Client: My target is a SLAP domain-containing protein from Virgibacillus, possibly just one domain of it: MQKLKFHPAWERTLSAKDRTQIESIFQDSKLSSEEQIQFTPVWQATNYKKELLITVLIHNTGKTAFTFDNQKMAYTQNGETIAESTFTLPVSIHEQTSMPWTFIFPTGSFSKKETYHSGTLAMKDF

My starting binder is this nanobody: QVQLQESGGGLVQAGGSLRLSCAASGNTSSSREMGWYRQAPGKEREFVAAIYLGGITEYADSVKGRFTISRDNAKNTVYLQMNSLKPEDTAVYYCASGLGEYWGQGTQVTVSS

Computed backbone of the complex, before any changes:
């Protein structure tokens, strides 16, 4: 059975309200058993350096752990890719485990954020 | 939608320490990303420190190693521990949430030489 797990740094920084919201999003997530890694949107923001912060649930529905190692990621809204970057995570996502994570896309890798409400994060292999 | 209240400013000798607090109330969904900024007289407001979900922190080069930002989930409060204070740290310090969308009223920090 798929389980929701929080990295310890998230446990230390997450408010009770935001934890409840993430738990609700997890319970409502519709996951395919045919794709090992899937993403459910949670939040979007821009920081003081004009970087795009994309918070998602990372779902590993597979039977083996998955590691993000120089993994190319793209964020798409309305059929348009608005941000791309590569990421290495300090942890693996264990089998049948979902975990929240924030991907930070650098300045200049995306178009104007304020016209978009939400989008879709995806792995790119090339 | 979020109200931010800073505290902990004051007068301190160079080399001393202060701890600033920023309590968030109201719609705290806008306080997922929190930061500290400062403004000296006649200067533009500048970034000091930020803390993100997942415990990621960032600091301006001028304060790195001397200042520490932290967060208490239970109190919806963000802290700025300021050590080894210098006269050039004198400013009004502002707490911000929503990455600059909401601001507190500021707290004065004065570092005498």
């Amino acid at each position: 059975m798929q389980k929701l797990k929080f990295h310890p740094a998230w446990e230390r920084t997450l408010s009770a309200k935001d934890r409840t919201q993430i738990e609700s999003i997890f319970q409502d997530s519709k996951l395919s058993s045919e794709e090992q890694i899937q993403f459910t949107p949670v939040w979007q923001a821009t920081n003081y350096k004009k970087e795009l912060l994309i918070t998602v649930l990372i779902h590993n529905t597979g039977k083996t752990a998955f590691t993000f190692d120089n993994q190319k990621m793209a964020y798409t809204q309305n059929g348009e890719t608005i941000a791309e970057s590569t990421f290495t995570l300090p942890v693996s996502i264990h089998e049948q485990t979902s975990m929240p994570w924030t991907f930070i896309f650098p300045t200049g890798s995306f178009s104007k954020k304020e016209t978009y409400h939400s989008g879709t994060l995806a792995m790119k292999d090339f | 939608q979020v109200q931010l209240q800073e505290s902990g400013g004051g007068l301190v000798q160079a080399g001393g320490s202060l701890r600033l607090s920023c309590a968030a109330s109201g719609n705290t969904s806008s306080s997922r990303e929190m930061g500290w900024y400062r403004q000296a007289p006649g200067k533009e407001r500048e970034f000091v420190a930020a803390i993100y979900l997942g415990g990621i922190t960032e600091y301006a080069d001028s304060v790195k190693g001397r200042f520490t930002i932290s967060r208490d989930n239970a109190k919806n409060t963000v802290y700025l521990q300021m050590n080894s204070l210098k006269p050039e740290d004198t400013a009004v310090y502002y707490c911000a949430s929503g990455l600059g969308e909401y601001w507190g009223q500021g707290t004065q920090v004065t570092v005498s030489s």

How does it sit?

Consultant: Every structure and outcome here comes from prediction, with no binding measured. Numbering runs sequentially along each chain, without an antibody scheme.

In CDR2, the binder's L53 rests against target W10, T13, L14 and W43, and its G54 backbone hydrogen-bonds to target T13. Binder Y52 and I56 reach the target's strands, while binder E58 pairs with target K49. In CDR1, binder R32 forms a salt bridge with target D18, and in CDR3, binder L99 lies against target T46 and N47. The framework contributes through F47 and N73.

Client: Taking the best design so far as the parent each time, what is your verdict on R32Y?

Consultant: Unfavourable; predicted binding goes down. The arginine pairs with target D18 and lies against target W43, whereas the tyrosine design has no dependable pose. A ring could suit the tryptophan, but it probably cannot make up for the missing positive charge.

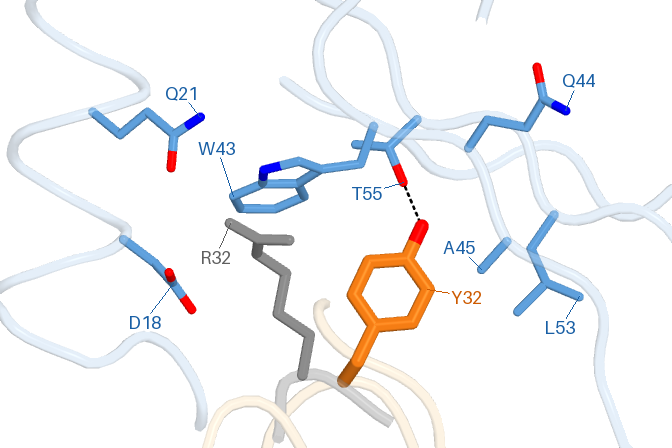
R32Y near target D18, Q21 and W43, with the old side chain gray, the new one orange and target residues blue. Dashes in these pictures mark polar contacts in a single prediction; the text counts only contacts that most of the models share.

Client: Does L53F make the binder less sticky?

Consultant: Yes, it is predicted to be less sticky. The leucine nestles among target W10, T13, L14 and W43, but with phenylalanine the model cannot place the binder reliably. Both are hydrophobic, so the rigid ring may simply fit this pocket poorly.

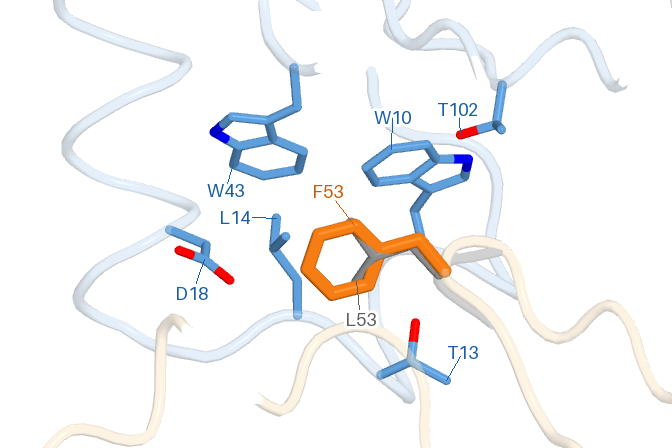
L53F with target W10, T13, L14 and W43.

Client: Should E58F be considered a gain-of-binding mutation?

Consultant: Yes, it gains predicted binding. The glutamate pairs with target K49 but also sits near the negative target E51. Phenylalanine instead lies against target N47, Y48 and I104. Binder Y52 and I56 also reach target T102, though Y52 loses its hydrogen bond to target N47. Covering this surface seems worth more than a salt bridge offset by repulsion. E58F is carried forward.

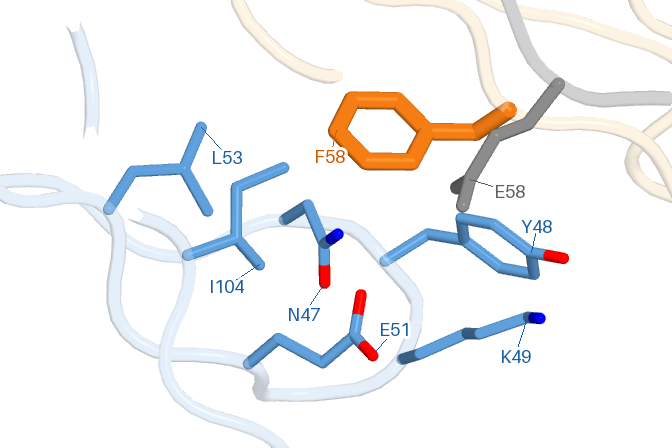
E58F with target N47, Y48, K49, E51 and I104.

Client: Does S29R help or hurt?

Consultant: Neither, as modelled. This CDR1 serine touches target K17, while the arginine finds no lasting partner, and binder N73 stops packing against target L14. Those contacts appear to matter little. The parent stays.

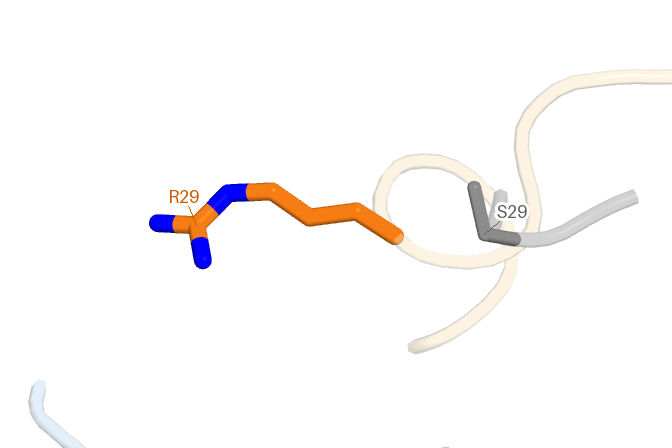
S29R, with the old binder laid onto the new pose and no target residue close enough to draw.

Client: Would you expect R32I/Y59K to help the binder engage?

Consultant: No, it should hinder engagement greatly, and no credible pose emerges. Isoleucine cannot reproduce the arginine's salt bridge to target D18. Y59, in CDR2, bonds to target Y48 through its backbone, which lysine could in principle also do. The lost charge pair is a plausible cause, but the mutations are not separated.

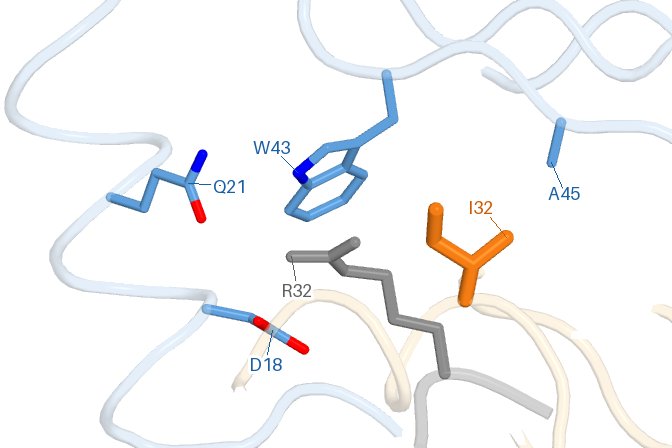
R32I with target D18, Q21 and W43.

Client: Is binding lower or higher after F58V?

Consultant: Much lower, by prediction. The ring spans target N47, Y48 and I104, while the valine design has no convincing placement. Being hydrophobic is apparently insufficient here, since valine probably lacks the reach.

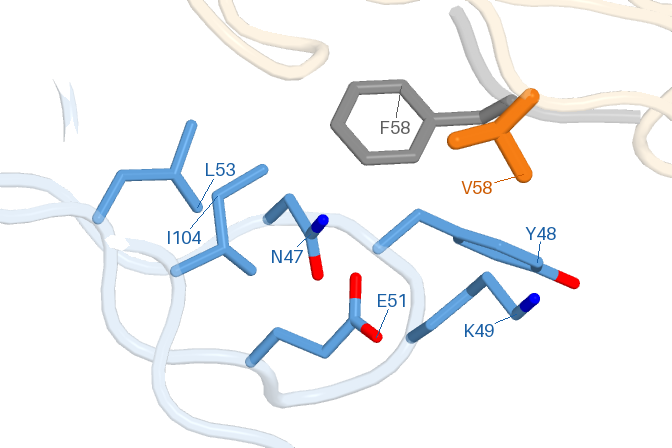
F58V with target N47, Y48 and I104.

Client: How would you judge L99Q?

Consultant: Favourable; computed binding goes up. In the parent, this CDR3 leucine only grazes target T46, whereas glutamine hydrogen-bonds to that residue's backbone. Binder Y52 also gains contact with target A45, and binder F58 with the target's own L53. An accessible backbone group likely suits an amide better than a hydrocarbon. L99Q joins the parent.

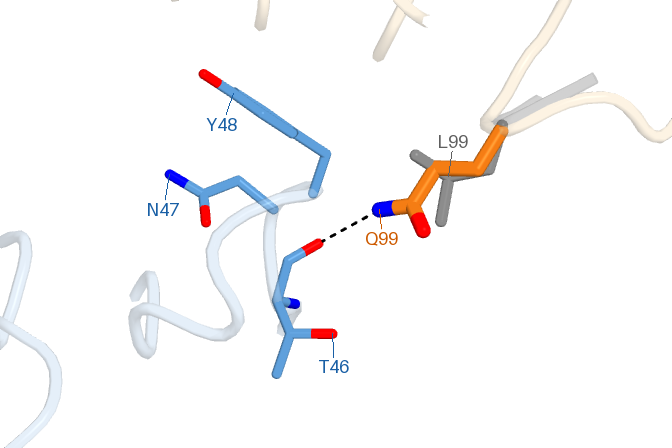
L99Q with target T46, N47 and Y48.

Client: With S29R/S31I, is the binder less sticky?

Consultant: Yes, the prediction is less sticky. At position 29, contact with target K17 becomes marginal. The CDR1 serine at 31 brushes target T13, S15 and D18, but isoleucine holds none of them, and binder Y52 leaves target A45. S29R alone was neutral on the previous parent, which casts suspicion on S31I without settling it.

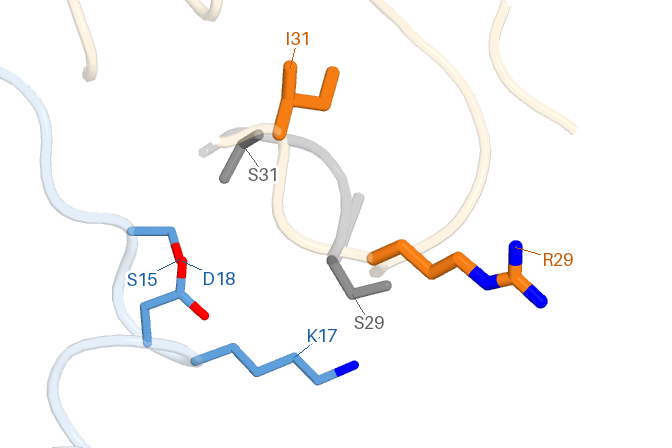
S29R/S31I with target S15, K17 and D18.

Client: Does R32H count as a gain of binding?

Consultant: No, it loses binding in the model. Histidine still touches target W43 and hydrogen-bonds to target D18, but the salt bridge goes, as does the arginine's hydrogen bond to target Q21. Shorter and mostly uncharged, it seems only a partial substitute.

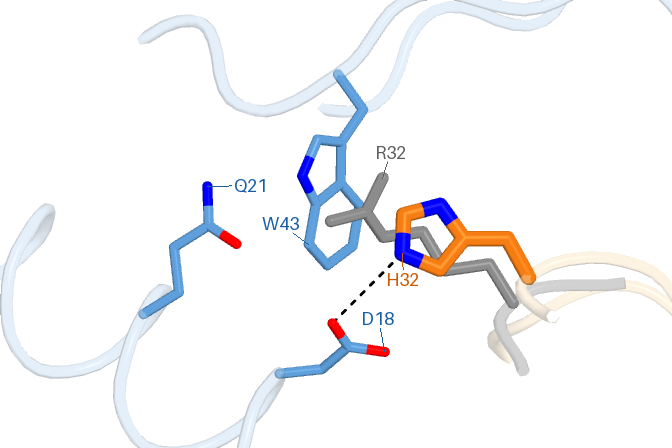
R32H with target D18, Q21 and W43.

Client: Is L53Y/I56M a help or a harm?

Consultant: It is predicted to hurt badly. Tyrosine keeps the leucine's partners and adds hydrogen bonds to target S15 and D18, while methionine, like the CDR2 isoleucine it replaces, contacts target T102 and I104. However, binder R32 no longer packs against target D18, and binder Y52 loses target A45. The ring may crowd the arginine, though either mutation could be responsible. More contacts need not mean a better fit.

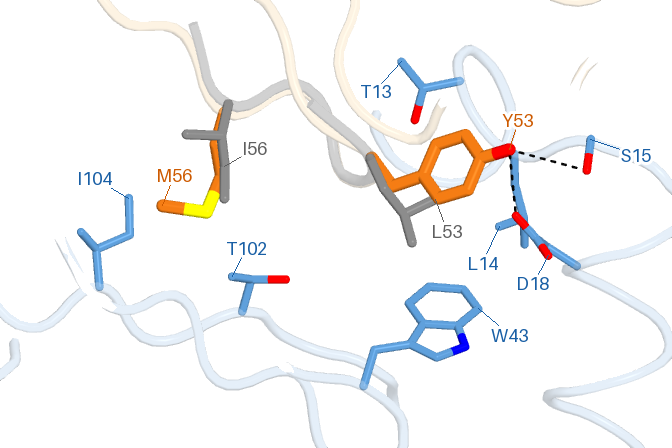
L53Y/I56M with target S15, D18, W43, T102 and I104.

Client: Should F58D improve engagement?

Consultant: No, it is expected to hinder it severely. The ring's packing on target N47 and L53 gives way to a salt bridge with target K49, close to target E51. Binder Y52 shifts from target A45 to N47. The charge pair likely cannot repay the lost packing and the nearby repulsion.

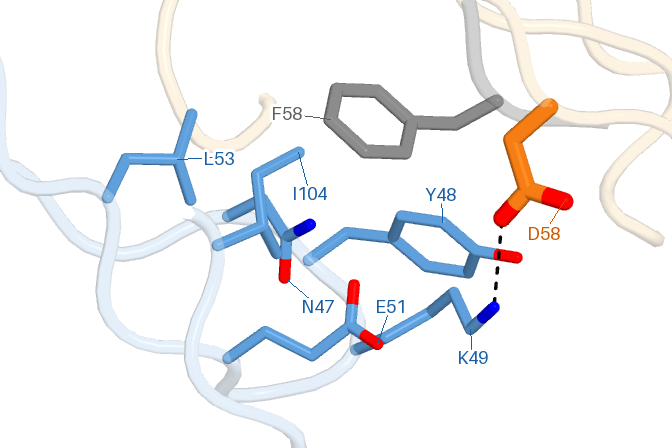
F58D with target N47, K49, E51 and L53.

Client: Does R32Q leave binding lower or higher?

Consultant: Far lower, as computed. Glutamine loses the links to target D18 and Q21 and only skims target W43. Binder R71 and N73, in the framework, also give up contacts with target T13 and R12, respectively. Polarity without charge seems inadequate here.

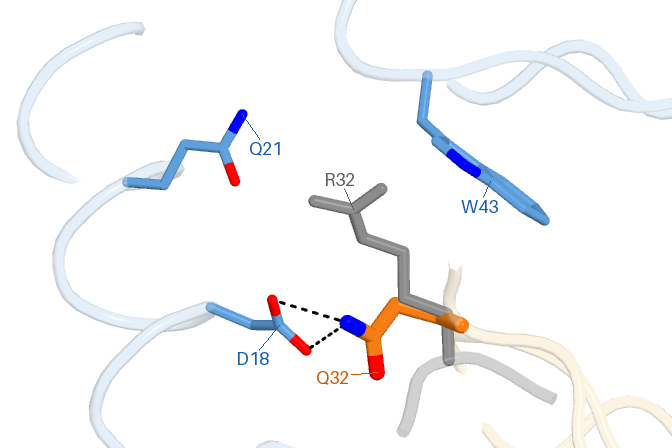
R32Q with target D18, Q21 and W43.

Client: What is the verdict on G54T?

Consultant: Very unfavourable; predicted binding falls steeply, with no trustworthy pose. The glycine's backbone hydrogen-bonds to target T13. Such a close approach may leave no room for a side chain, or the loop may need a bend that glycine makes most easily.

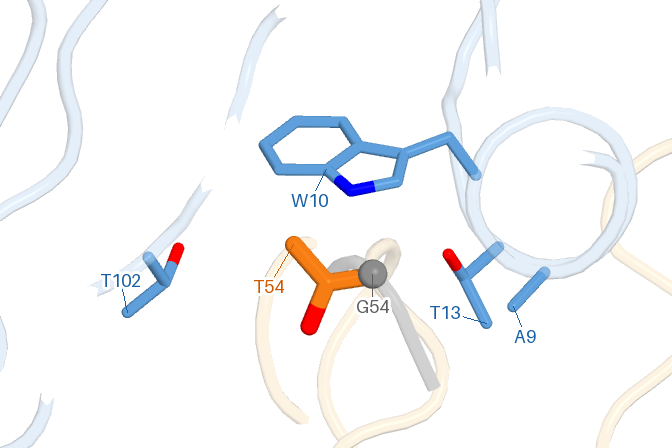
G54T laid onto the earlier design's pose, with target A9, W10, T13 and T102.

Client: And is the binder less sticky with G54D?

Consultant: Yes, much less in the prediction. Again there is no reliable pose to preserve the bond to target T13. Threonine and aspartate differ in shape and charge, so their shared result suggests that having a side chain is itself the difficulty.

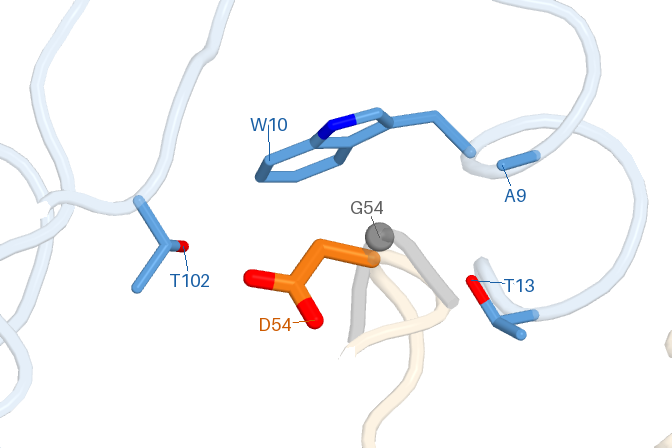
G54D laid onto the earlier design's pose, with target A9, W10, T13 and T102.

Client: Is I51Q a gain-of-binding mutation?

Consultant: No, predicted binding is about level. This CDR2 isoleucine rests on target T13, which glutamine hardly reaches, and binder N73 loses contacts with target R12, T13 and L14. That edge of the interface appears forgiving. The parent keeps isoleucine.

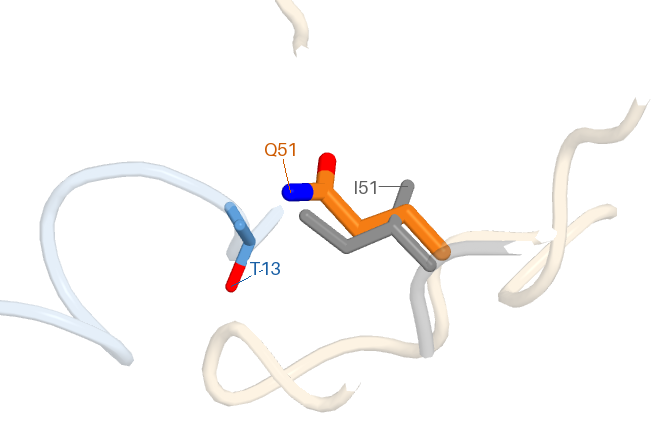
I51Q with target T13.

Client: Does going back with F58E help or hurt?

Consultant: It hurts greatly in the model. The salt bridge to target K49 returns, along with the proximity to target E51. The ring's packing on target N47 and L53 disappears, and binder I56 loses target T102. Longer than aspartate, glutamate seems to make the same poor trade.

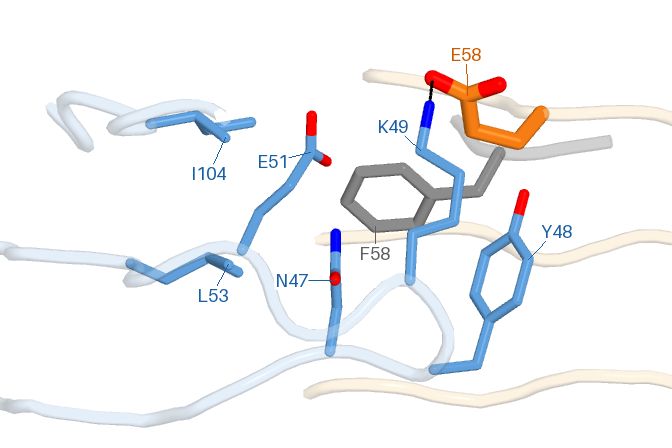
F58E with target N47, K49, E51 and L53.

Client: Would you expect S29R/L53I to aid engagement?

Consultant: Yes, it should help. Isoleucine retains the leucine's contacts with target W10, L14 and W43 and adds target D18, while binder Y52 gains a hydrogen bond to target W43. Position 29 trades target K17 for a faint touch on target S15. A better fit for the branched isoleucine is plausible, since S29R was neutral earlier, but L53I is never seen alone. Both mutations are carried forward.

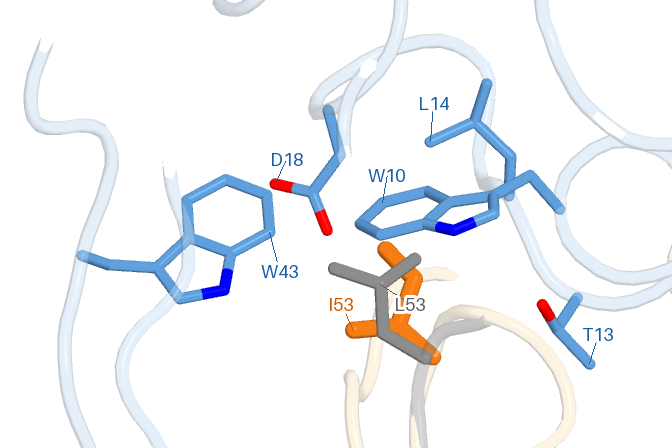
L53I with target W10, L14, D18 and W43.

Client: Lower or higher with R32H/E101K?

Consultant: Predicted binding is far lower. Histidine again keeps target W43 and a hydrogen bond to target D18, but forfeits the salt bridge and the bond to target Q21. Position 101, in CDR3, has no stable target partner as glutamate or lysine. The drop agrees with the earlier R32H design, but the contacts do not explain its greater size.

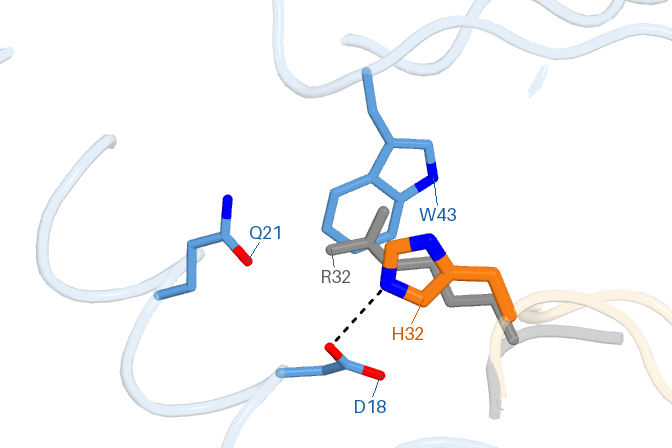
R32H with target D18, Q21 and W43.

Client: How do you rate S31I by itself?

Consultant: Unfavourable; modelled binding goes down. Neither serine nor isoleucine holds the target here, and binder R29 and G55 even gain contacts with target K17 and T13, respectively. The contacts leave this loss unexplained.

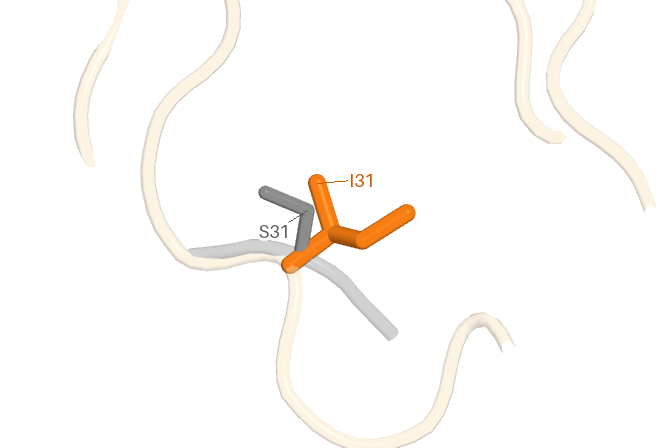
S31I, with no target residue close enough to draw.

Client: Which design comes out best overall?

Consultant: S29R/L53I/E58F/L99Q, which is predicted to bind far better than the start, with moderate confidence in its interface. Its sequence is: QVQLQESGGGLVQAGGSLRLSCAASGNTRSSREMGWYRQAPGKEREFVAAIYIGGITFYADSVKGRFTISRDNAKNTVYLQMNSLKPEDTAVYYCASGQGEYWGQGTQVTVSS

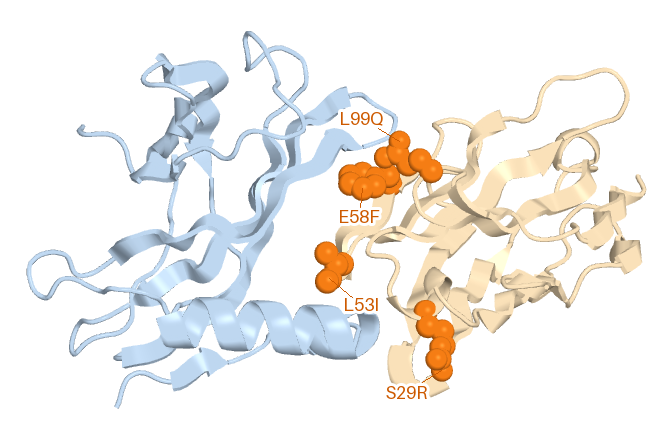
The final complex, with the target pale blue, the binder pale orange and side chains that differ from the start as orange spheres.

Client: So what does this target want from a binder?

Consultant: The predictions favor arginine at binder position 32, pairing with target D18 and reaching target Q21 and W43. They favor an aliphatic side chain at 53, isoleucine in the best design, against target W10, L14 and W43, followed by glycine at 54 beside target T13. At 58 they favor phenylalanine across target N47, Y48, L53 and I104, and at 99, glutamine bonding to the backbone of target T46. Binder Y52 and I56 support these along the target's strands, while positions 29 and 51 seem more tolerant.

They disfavor replacing the arginine at 32, rings at 53, side chains at 54 and isoleucine at 31. At 58, they argue against a small hydrophobe or an acid, however inviting target K49 looks.